A tryptophan on a loop of the target stands out from an otherwise largely helical binding site. The target is an ATPase V1 complex subunit H C-terminal domain-containing protein from Pancrustacea, possibly just one domain of it, and the binder is a 63-residue minibinder. Every structure and binding effect here is a model prediction, and experiments might show something different.

Target sequence: MLSSLLPSNLIDVFSIIPILADILSDSVKEKVTRIILAVFRNLIEKPEEPAIAKEHCIAMVQSKVLKQLSILEQRKFDDEDIVEDVEFLNEKLQASVQDLSSFDEYATELKSGRLEWSPVHRSAPFWRENASRLNEKNYELLKILIHLLETSSDPLVLSVASFDIGEYVRHYPRGKQ

Starting binder: PETARDLPERALDIARRRLRELGKGDERSLIRRARRSARSPEERRRASIYLRIFLREYGDFRR

Predicted structure:
């Protein structure tokens, strides 16, 4: 059934995730639930590049998959794989929600111009997950960092902004850009 | 010319230049000034650790 809905040459992964999430929200059939959860788990586990798996997690969060998982936790299932996959997905998607929140806080701090040594600046997981996002909106955040470096007289701001540039360069793929 | 490829390198160059100005070419002076601007003992500790990490990889104060 699912394979007939997704011709390999017409639908990419980011189109399929909202569709599957909608089916999951409407379905009461355990077999359909089993299949969709397995697909979601594969979309996180199969990519060899962690960045691709992360993008899939974000798309699932944006499609409200976490809400459906909480509903599924209240149901009783014969199939233990459903329970295991719900637990796996909850763990992965909740981590993605926290990463998204951390990026919003980082962006807000940059735009305020008042940098401090808050934990986000020194977090390797933050930079691994979010460094490429400094390029968004025509390098908006990277340009803010550069502006702060050019104009600030505050040693703290200069120090934090310099460190952030170093982490950005270290984590941003030079081979891709 | 400013291409997307060049922005990371330019940002590094600017950061190195501004930190060198702040420390007057001396790493110890730079660290001392960064620590003085920190608002808590924990931030002072972080300034010392993380600024030295940056300078070790990208700085040219000590040759």
């Amino acid at each position: 059934m699912l394979s007939s809905l997704l011709p390999s040459n017409l639908i990419d992964v980011f189109s399929i995730i909202p569709i599957l999430a909608d089916i999951l929200s409407d379905s009461v059939k355990e077999k359909v639930t089993r299949i969709i959860l397995a697909v979601f788990r594969n979309l996180i586990e199969k990519p060899e590049e962690p960045a691709i798996a992360k993008e899939h997690c974000i798309a699932m969060v944006q499609s409200k998959v976490l809400k459906q998982l909480s509903i599924l936790e209240q149901r009783k299932f014969d199939d233990e794989d459903i329970v295991e996959d719900v637990e796996f997905l909850n763990e992965k998607l909740q981590a993605s929600v926290q990463d998204l929140s951390s990026f919003d806080e980082y962006a807000t701090e940059l735009k305020s111009g008042r940098l401090e040594w808050s934990p986000v600046h020194r977090s390797a997981p933050f930079w691994r997950e979010n460094a490429s996002r400094l390029n968004e909106k025509n390098y908006e955040l990277l340009k803010i960092l550069i502006h702060l470096l050019e104009t600030s007289s505050d040693p703290l701001v200069l120090s934090v902004a310099s460190f952030d540039i170093g982490e950005y360069v270290r984590h941003y793929p030079r081979g891709k850009q | 010319p400013e291409t997307a490829r060049d922005l990371p390198e330019r940002a590094l160059d600017i950061a190195r230049r501004r930190l060198r100005e702040l420390g007057k070419g001396d790493e110890r002076s730079l660290i001392r000034r960064a620590r003085r601007s920190a608002r808590s003992p924990e931030e002072r500790r972080r300034a010392s650790i993380y600024l030295r990490i940056f300078l070790r990889e990208y700085g040219d104060f000590r040759r």

That tryptophan is Trp117. The binder's third helix lies against it and the target's Arg122 and Phe163, while the first helix runs across the target's Tyr139, Ile146, Leu149 and Ile165. The second helix reaches the target near Pro155. All substitutions are in the binder, and each trial is compared with the working design, the best so far.

The first trial combines Arg18 to Trp, Leu22 to Trp and Tyr50 to Asp, and the predicted effect is strongly negative. The model cannot place this variant with confidence. Arg18 had hydrogen-bonded to the target backbone at Leu149 and Ser152, Leu22 had rested on Pro155, and Tyr50 had packed against the target's Trp117, Arg122 and Phe163. Crowding by the tryptophans or loss of the tyrosine ring could each be responsible.

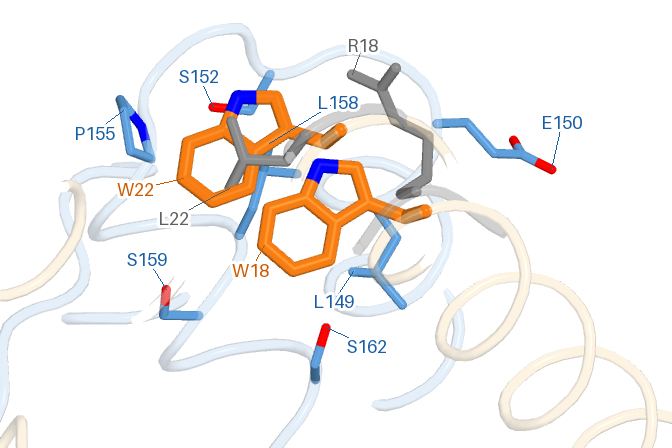
Arg18 to Trp and Leu22 to Trp near the target's Leu149, Ser152 and Pro155, with old side chains gray, new ones orange and target residues blue. Dashes in these pictures mark polar contacts in a single prediction; the text follows the consensus of the predictions, so the two can differ.

Ala11 to Gly, in the first helix, is predicted to be neutral. The alanine packs against the target's Ile146 and Ile165, whereas glycine only grazes these and Leu149. Binder Leu12 loses Ile165, and Arg18 trades its packing on Leu149 for a hydrogen bond to the Glu150 backbone. The methyl group appears dispensable, but the starting design stays.

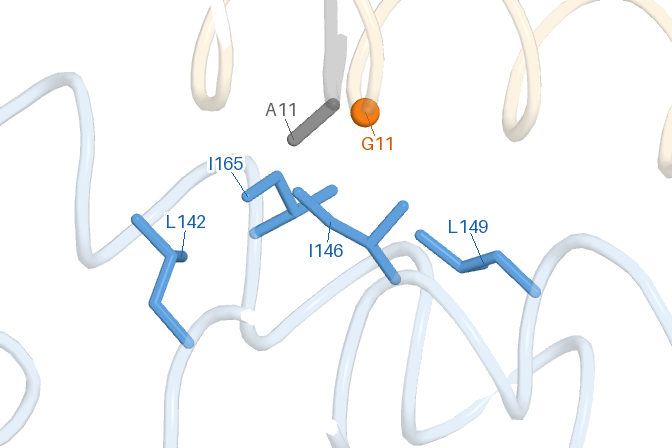
Ala11 to Gly beside the target's Ile146, Leu149 and Ile165.

Glu57 to Tyr, in the third helix, makes the binder much less likely to bind, by the model. The glutamate only brushes the target's Arg170, and the tyrosine finds no stable partner. Binder Ser37 also loses its hydrogen bond to the target's Leu156 backbone. These small changes do not explain so large a drop.

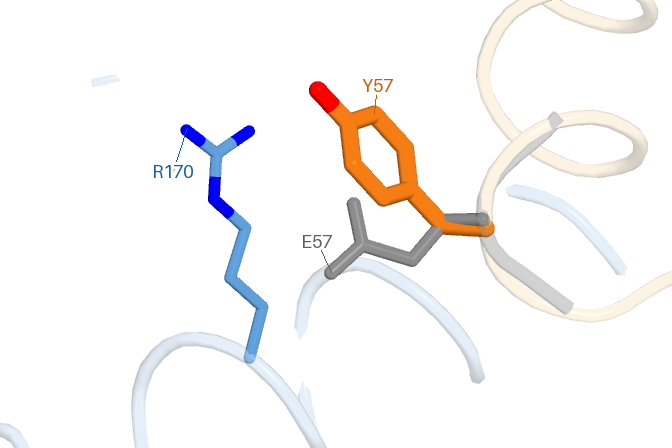
Glu57 to Tyr near the target's Arg170.

Together, Arg39 to Lys, Ala47 to Tyr and Leu51 to Ile are predicted to be severely damaging, and no reliable complex emerges. Originally, Arg39 forms a salt bridge from a loop to the target's Glu116, Ala47 sits against Trp117, and Leu51 against Ser159. A tyrosine may not fit where alanine meets the indole, though the other substitutions could contribute.

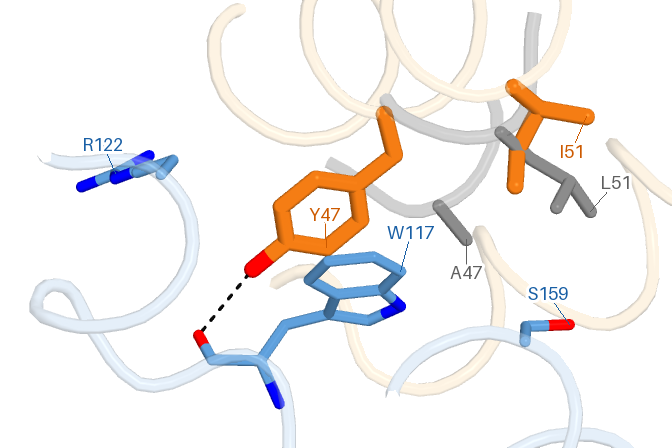
Ala47 to Tyr and Leu51 to Ile, with the target's Trp117, Arg122 and Ser159.

Pairing Pro8 to Leu with Ile53 to Val is predicted to be highly deleterious, leaving the binder's placement uncertain. Pro8 had packed on the target's Tyr168 and Ile53 on its Phe163. One aromatic contact is thus offered a larger partner and the other a smaller one, and this trial cannot separate the effects.

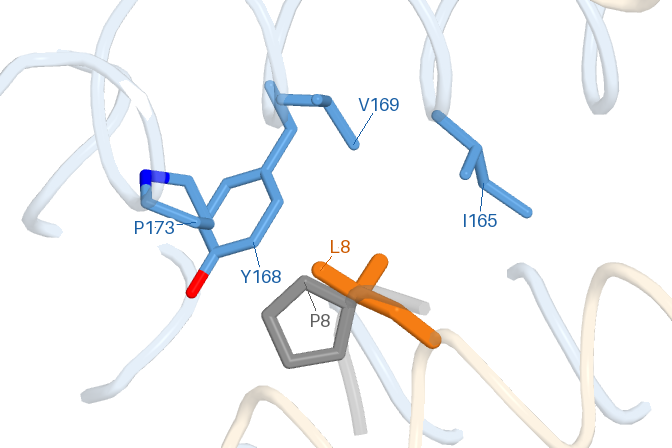
Pro8 to Leu among the target's Ile165, Tyr168, Val169 and Pro173.

For Arg46 to Ala, the predicted effect is positive. The arginine packs on Trp117 and hydrogen-bonds to its backbone, but also lies against the target's Arg122, a like charge. Alanine keeps contact with Trp117, binder Glu42 gains a salt bridge to Arg122, and Arg18 gains a hydrogen bond to the target's Glu150 backbone. Relief of repulsion probably outweighs the lost bond. This becomes the working design.

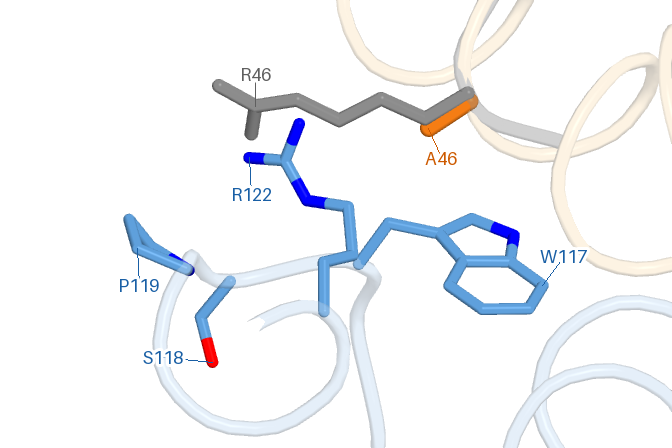
Arg46 to Ala next to the target's Trp117 and Arg122.

Arg5 to Lys with Arg18 to Lys is predicted to be tolerated, without displacing the working design. Position 5 gives up only a marginal touch on the target's Gln177. Lys18 packs on the target's Leu149 and Leu158 as arginine does, but makes none of its backbone hydrogen bonds. A long, positively charged side chain may therefore be enough here.

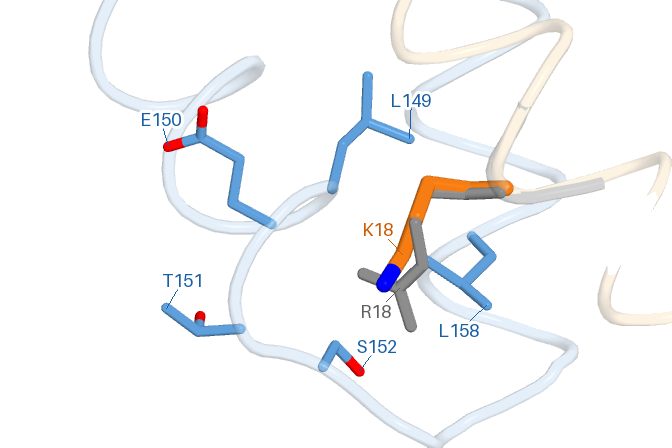
Arg18 to Lys, with the target's Leu149, Glu150, Ser152 and Leu158.

With Arg5 to Ile, Leu22 to Val and Arg33 to Tyr, the binder is less likely to bind, by the model. Ile5 has no lasting target contact, Val22 still meets the target's Pro155, and Tyr33 packs on that proline, which Arg33 had scarcely reached. Binder Ser37 loses its bond to the Leu156 backbone. Valine may cover the proline less well than leucine, but the contacts single out no cause.

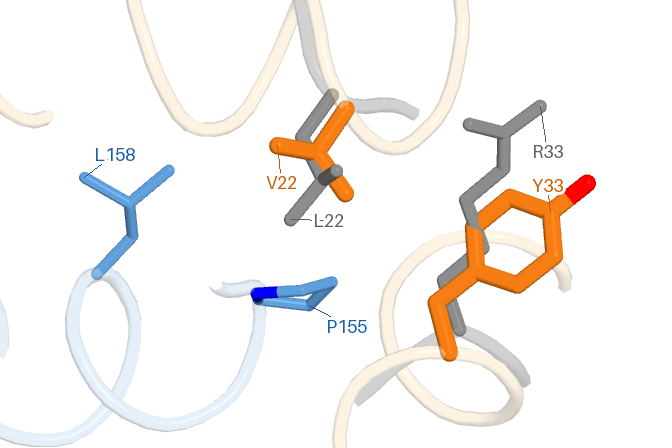
Leu22 to Val and Arg33 to Tyr around the target's Pro155 and Leu158.

Ala47 to Thr with Glu57 to Arg is predicted to be advantageous. Where alanine simply packed on Trp117, the small, polar threonine hydrogen-bonds to it. Arg57 forms a salt bridge with the target's Glu167 and lies along Arg170, despite their like charge. The gain comes even though Arg18 and Ser37 lose their bonds to the target backbone at Glu150 and Leu156, respectively. Either new interaction could account for it, and both substitutions join the working design.

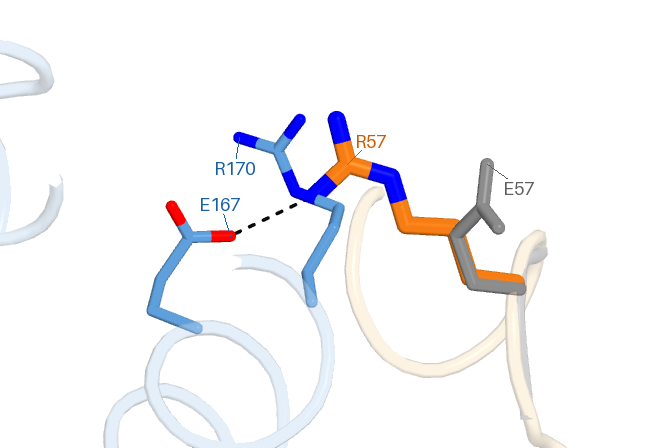
Glu57 to Arg with the target's Glu167 and Arg170.

The combination of Ala15 to Glu, Leu19 to Tyr and Tyr58 to Leu has a strongly negative predicted effect and yields no trustworthy binding arrangement. Ala15 had fitted against the target's Leu149 and Ser162, Leu19 against Leu158 and Ser162, and Tyr58 had hydrogen-bonded to the Gly166 backbone. Burying a carboxylate, enlarging a packed side chain and removing a bonded hydroxyl are all plausible costs.

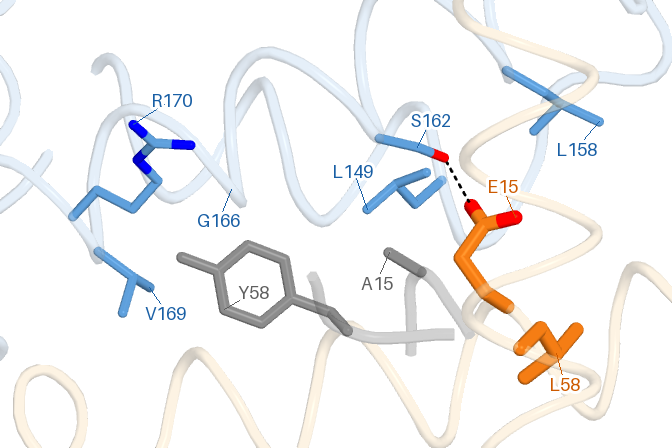
Ala15 to Glu and Tyr58 to Leu, with the target's Leu149, Ser162 and Gly166.

Arg18 to Asn and Leu22 to Gly together are predicted to be very damaging, and the model cannot settle on a complex. Asparagine is probably too short to cover the target's Leu149 and Leu158 as arginine does. Glycine offers no side chain to Pro155 and may also loosen the first helix.

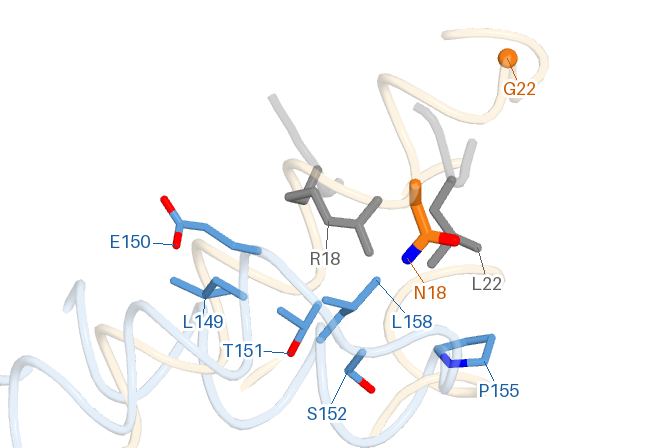
Arg18 to Asn and Leu22 to Gly, laid onto the earlier design's pose near the target's Leu149, Pro155 and Leu158.

The predicted effect of Arg33 to Val, in the second helix, is negligible. Valine turns a glancing contact with the target's Pro155 into proper packing. Binder Leu7 and Pro8 pick up the target's Lys143 and Tyr172, respectively, and Arg18 regains its bond to Glu150. The added contacts bring no clear advantage, so Arg33 stays.

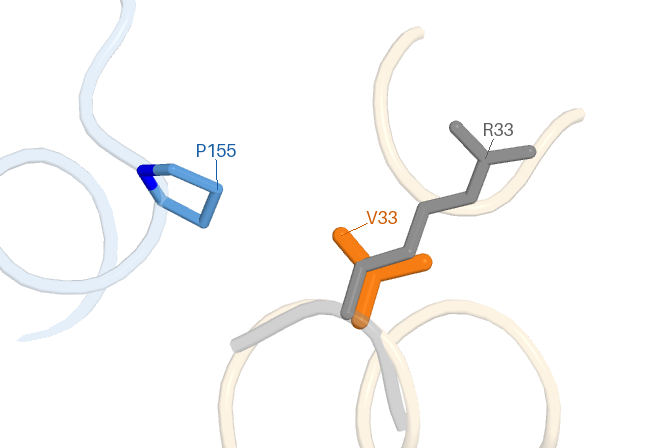
Arg33 to Val beside the target's Pro155.

Ala4 to Ile, Ala11 to Ser and Ala46 to Asp are predicted to be neutral as a set, and none is kept. Ile4 loses alanine's contact with the target's Tyr139, while Ser11 preserves packing on Ile146 and Ile165. Asp46 still touches Trp117 and forms a salt bridge with the target's Arg122, but binder Glu42 loses its own. One acid seems to replace the other, although gains and losses elsewhere could also cancel.

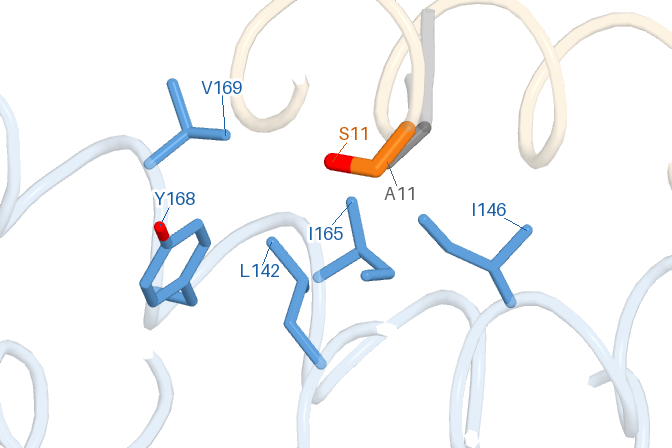
Ala11 to Ser among the target's Leu142, Ile146 and Ile165.

On its own, Pro8 to Leu leaves the binder far less likely to bind, by the model. Leucine reaches the target's Val169 as well as Tyr168, but the binder shifts. Ala11 and Leu12 come off the target's Ile165, and Ala15 off Leu149, losses that a new salt bridge from binder Arg17 to Glu150 does not offset. The bulkier residue apparently levers the first helix out of place, which could also explain its earlier result alongside Val53.

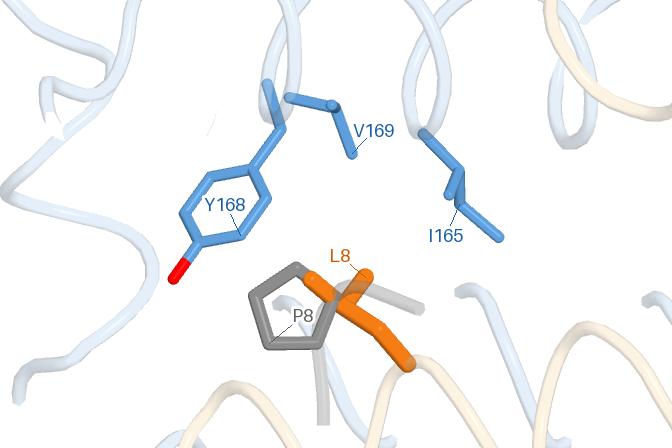
Pro8 to Leu against the target's Ile165, Tyr168 and Val169.

Leu22 to Ile with Phe54 to Met is predicted to be deleterious. Ile22 keeps the target's Pro155 and adds Leu158. Met54 retains phenylalanine's contacts with the target's Ser162 and Phe163 but loses Gly166. A flat ring may suit the shallow surface over that glycine better than a flexible chain, though neither substitution is tested alone.

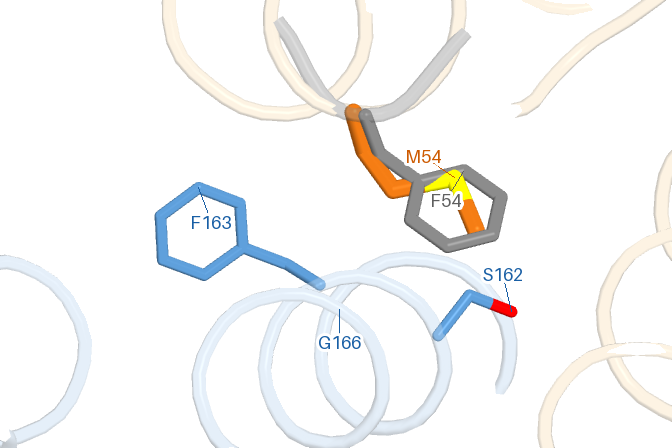
Phe54 to Met over the target's Ser162, Phe163 and Gly166.

Pro8 to Gly, Ala11 to Gly and Glu43 to Gln are together predicted to be beneficial. Glu43 had sat near the like-charged Glu116 of the target, whereas neutral Gln43 packs on Trp117 and hydrogen-bonds to its backbone. The glycines touch the target only lightly and Leu12 loses Ile165, but binder Ala4 gains a backbone hydrogen bond to Tyr139 and packing on Tyr172. Charge relief and a reseated first helix may both help. Gly11 was neutral alone earlier, but the credit cannot be divided here. All three are carried forward.

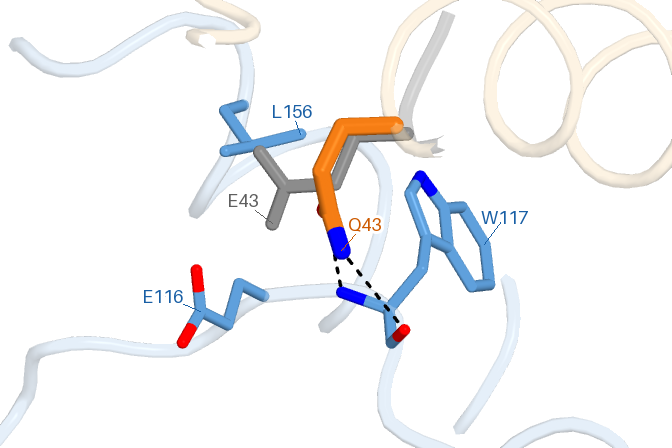
Glu43 to Gln, with the target's Glu116, Trp117 and Leu156.

This variant is the best overall, with a confidently modelled interface, and is predicted to be far more likely to bind than the start. It carries Pro8 to Gly, Ala11 to Gly, Glu43 to Gln, Arg46 to Ala, Ala47 to Thr and Glu57 to Arg.

Final binder: PETARDLGERGLDIARRRLRELGKGDERSLIRRARRSARSPEQRRATSIYLRIFLRRYGDFRR

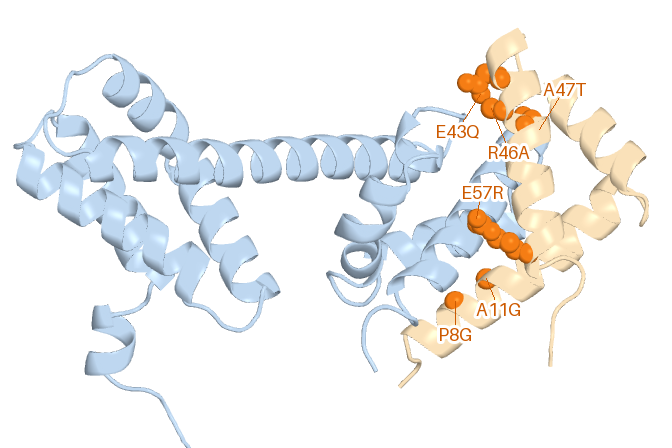
The whole final complex, with the target pale blue, the binder pale orange and side chains that differ from the start as orange spheres.

Around the target's Trp117, the predictions favor neutral hydrogen-bonding residues at binder positions 43 and 47, alanine rather than arginine at 46, and an acid within reach of the target's Arg122. Arginine at 57 suits the target's Glu167. Binder Tyr50, Ile53 and Phe54 cover the target's Phe163, and Tyr58 bonds to Gly166. These look worth keeping, although each was changed only alongside other positions.

Along the first helix, the predictions favor small residues at 8 and 11, arginine or lysine at 18 over the target's Leu149 and Leu158, and, less certainly, Ala15, Leu19 and Leu22 as they stand. The clearest things to avoid are leucine at 8, tyrosine at 57 and positive charge beside the target's Arg122, with negative charge beside its Glu116 a further likely liability.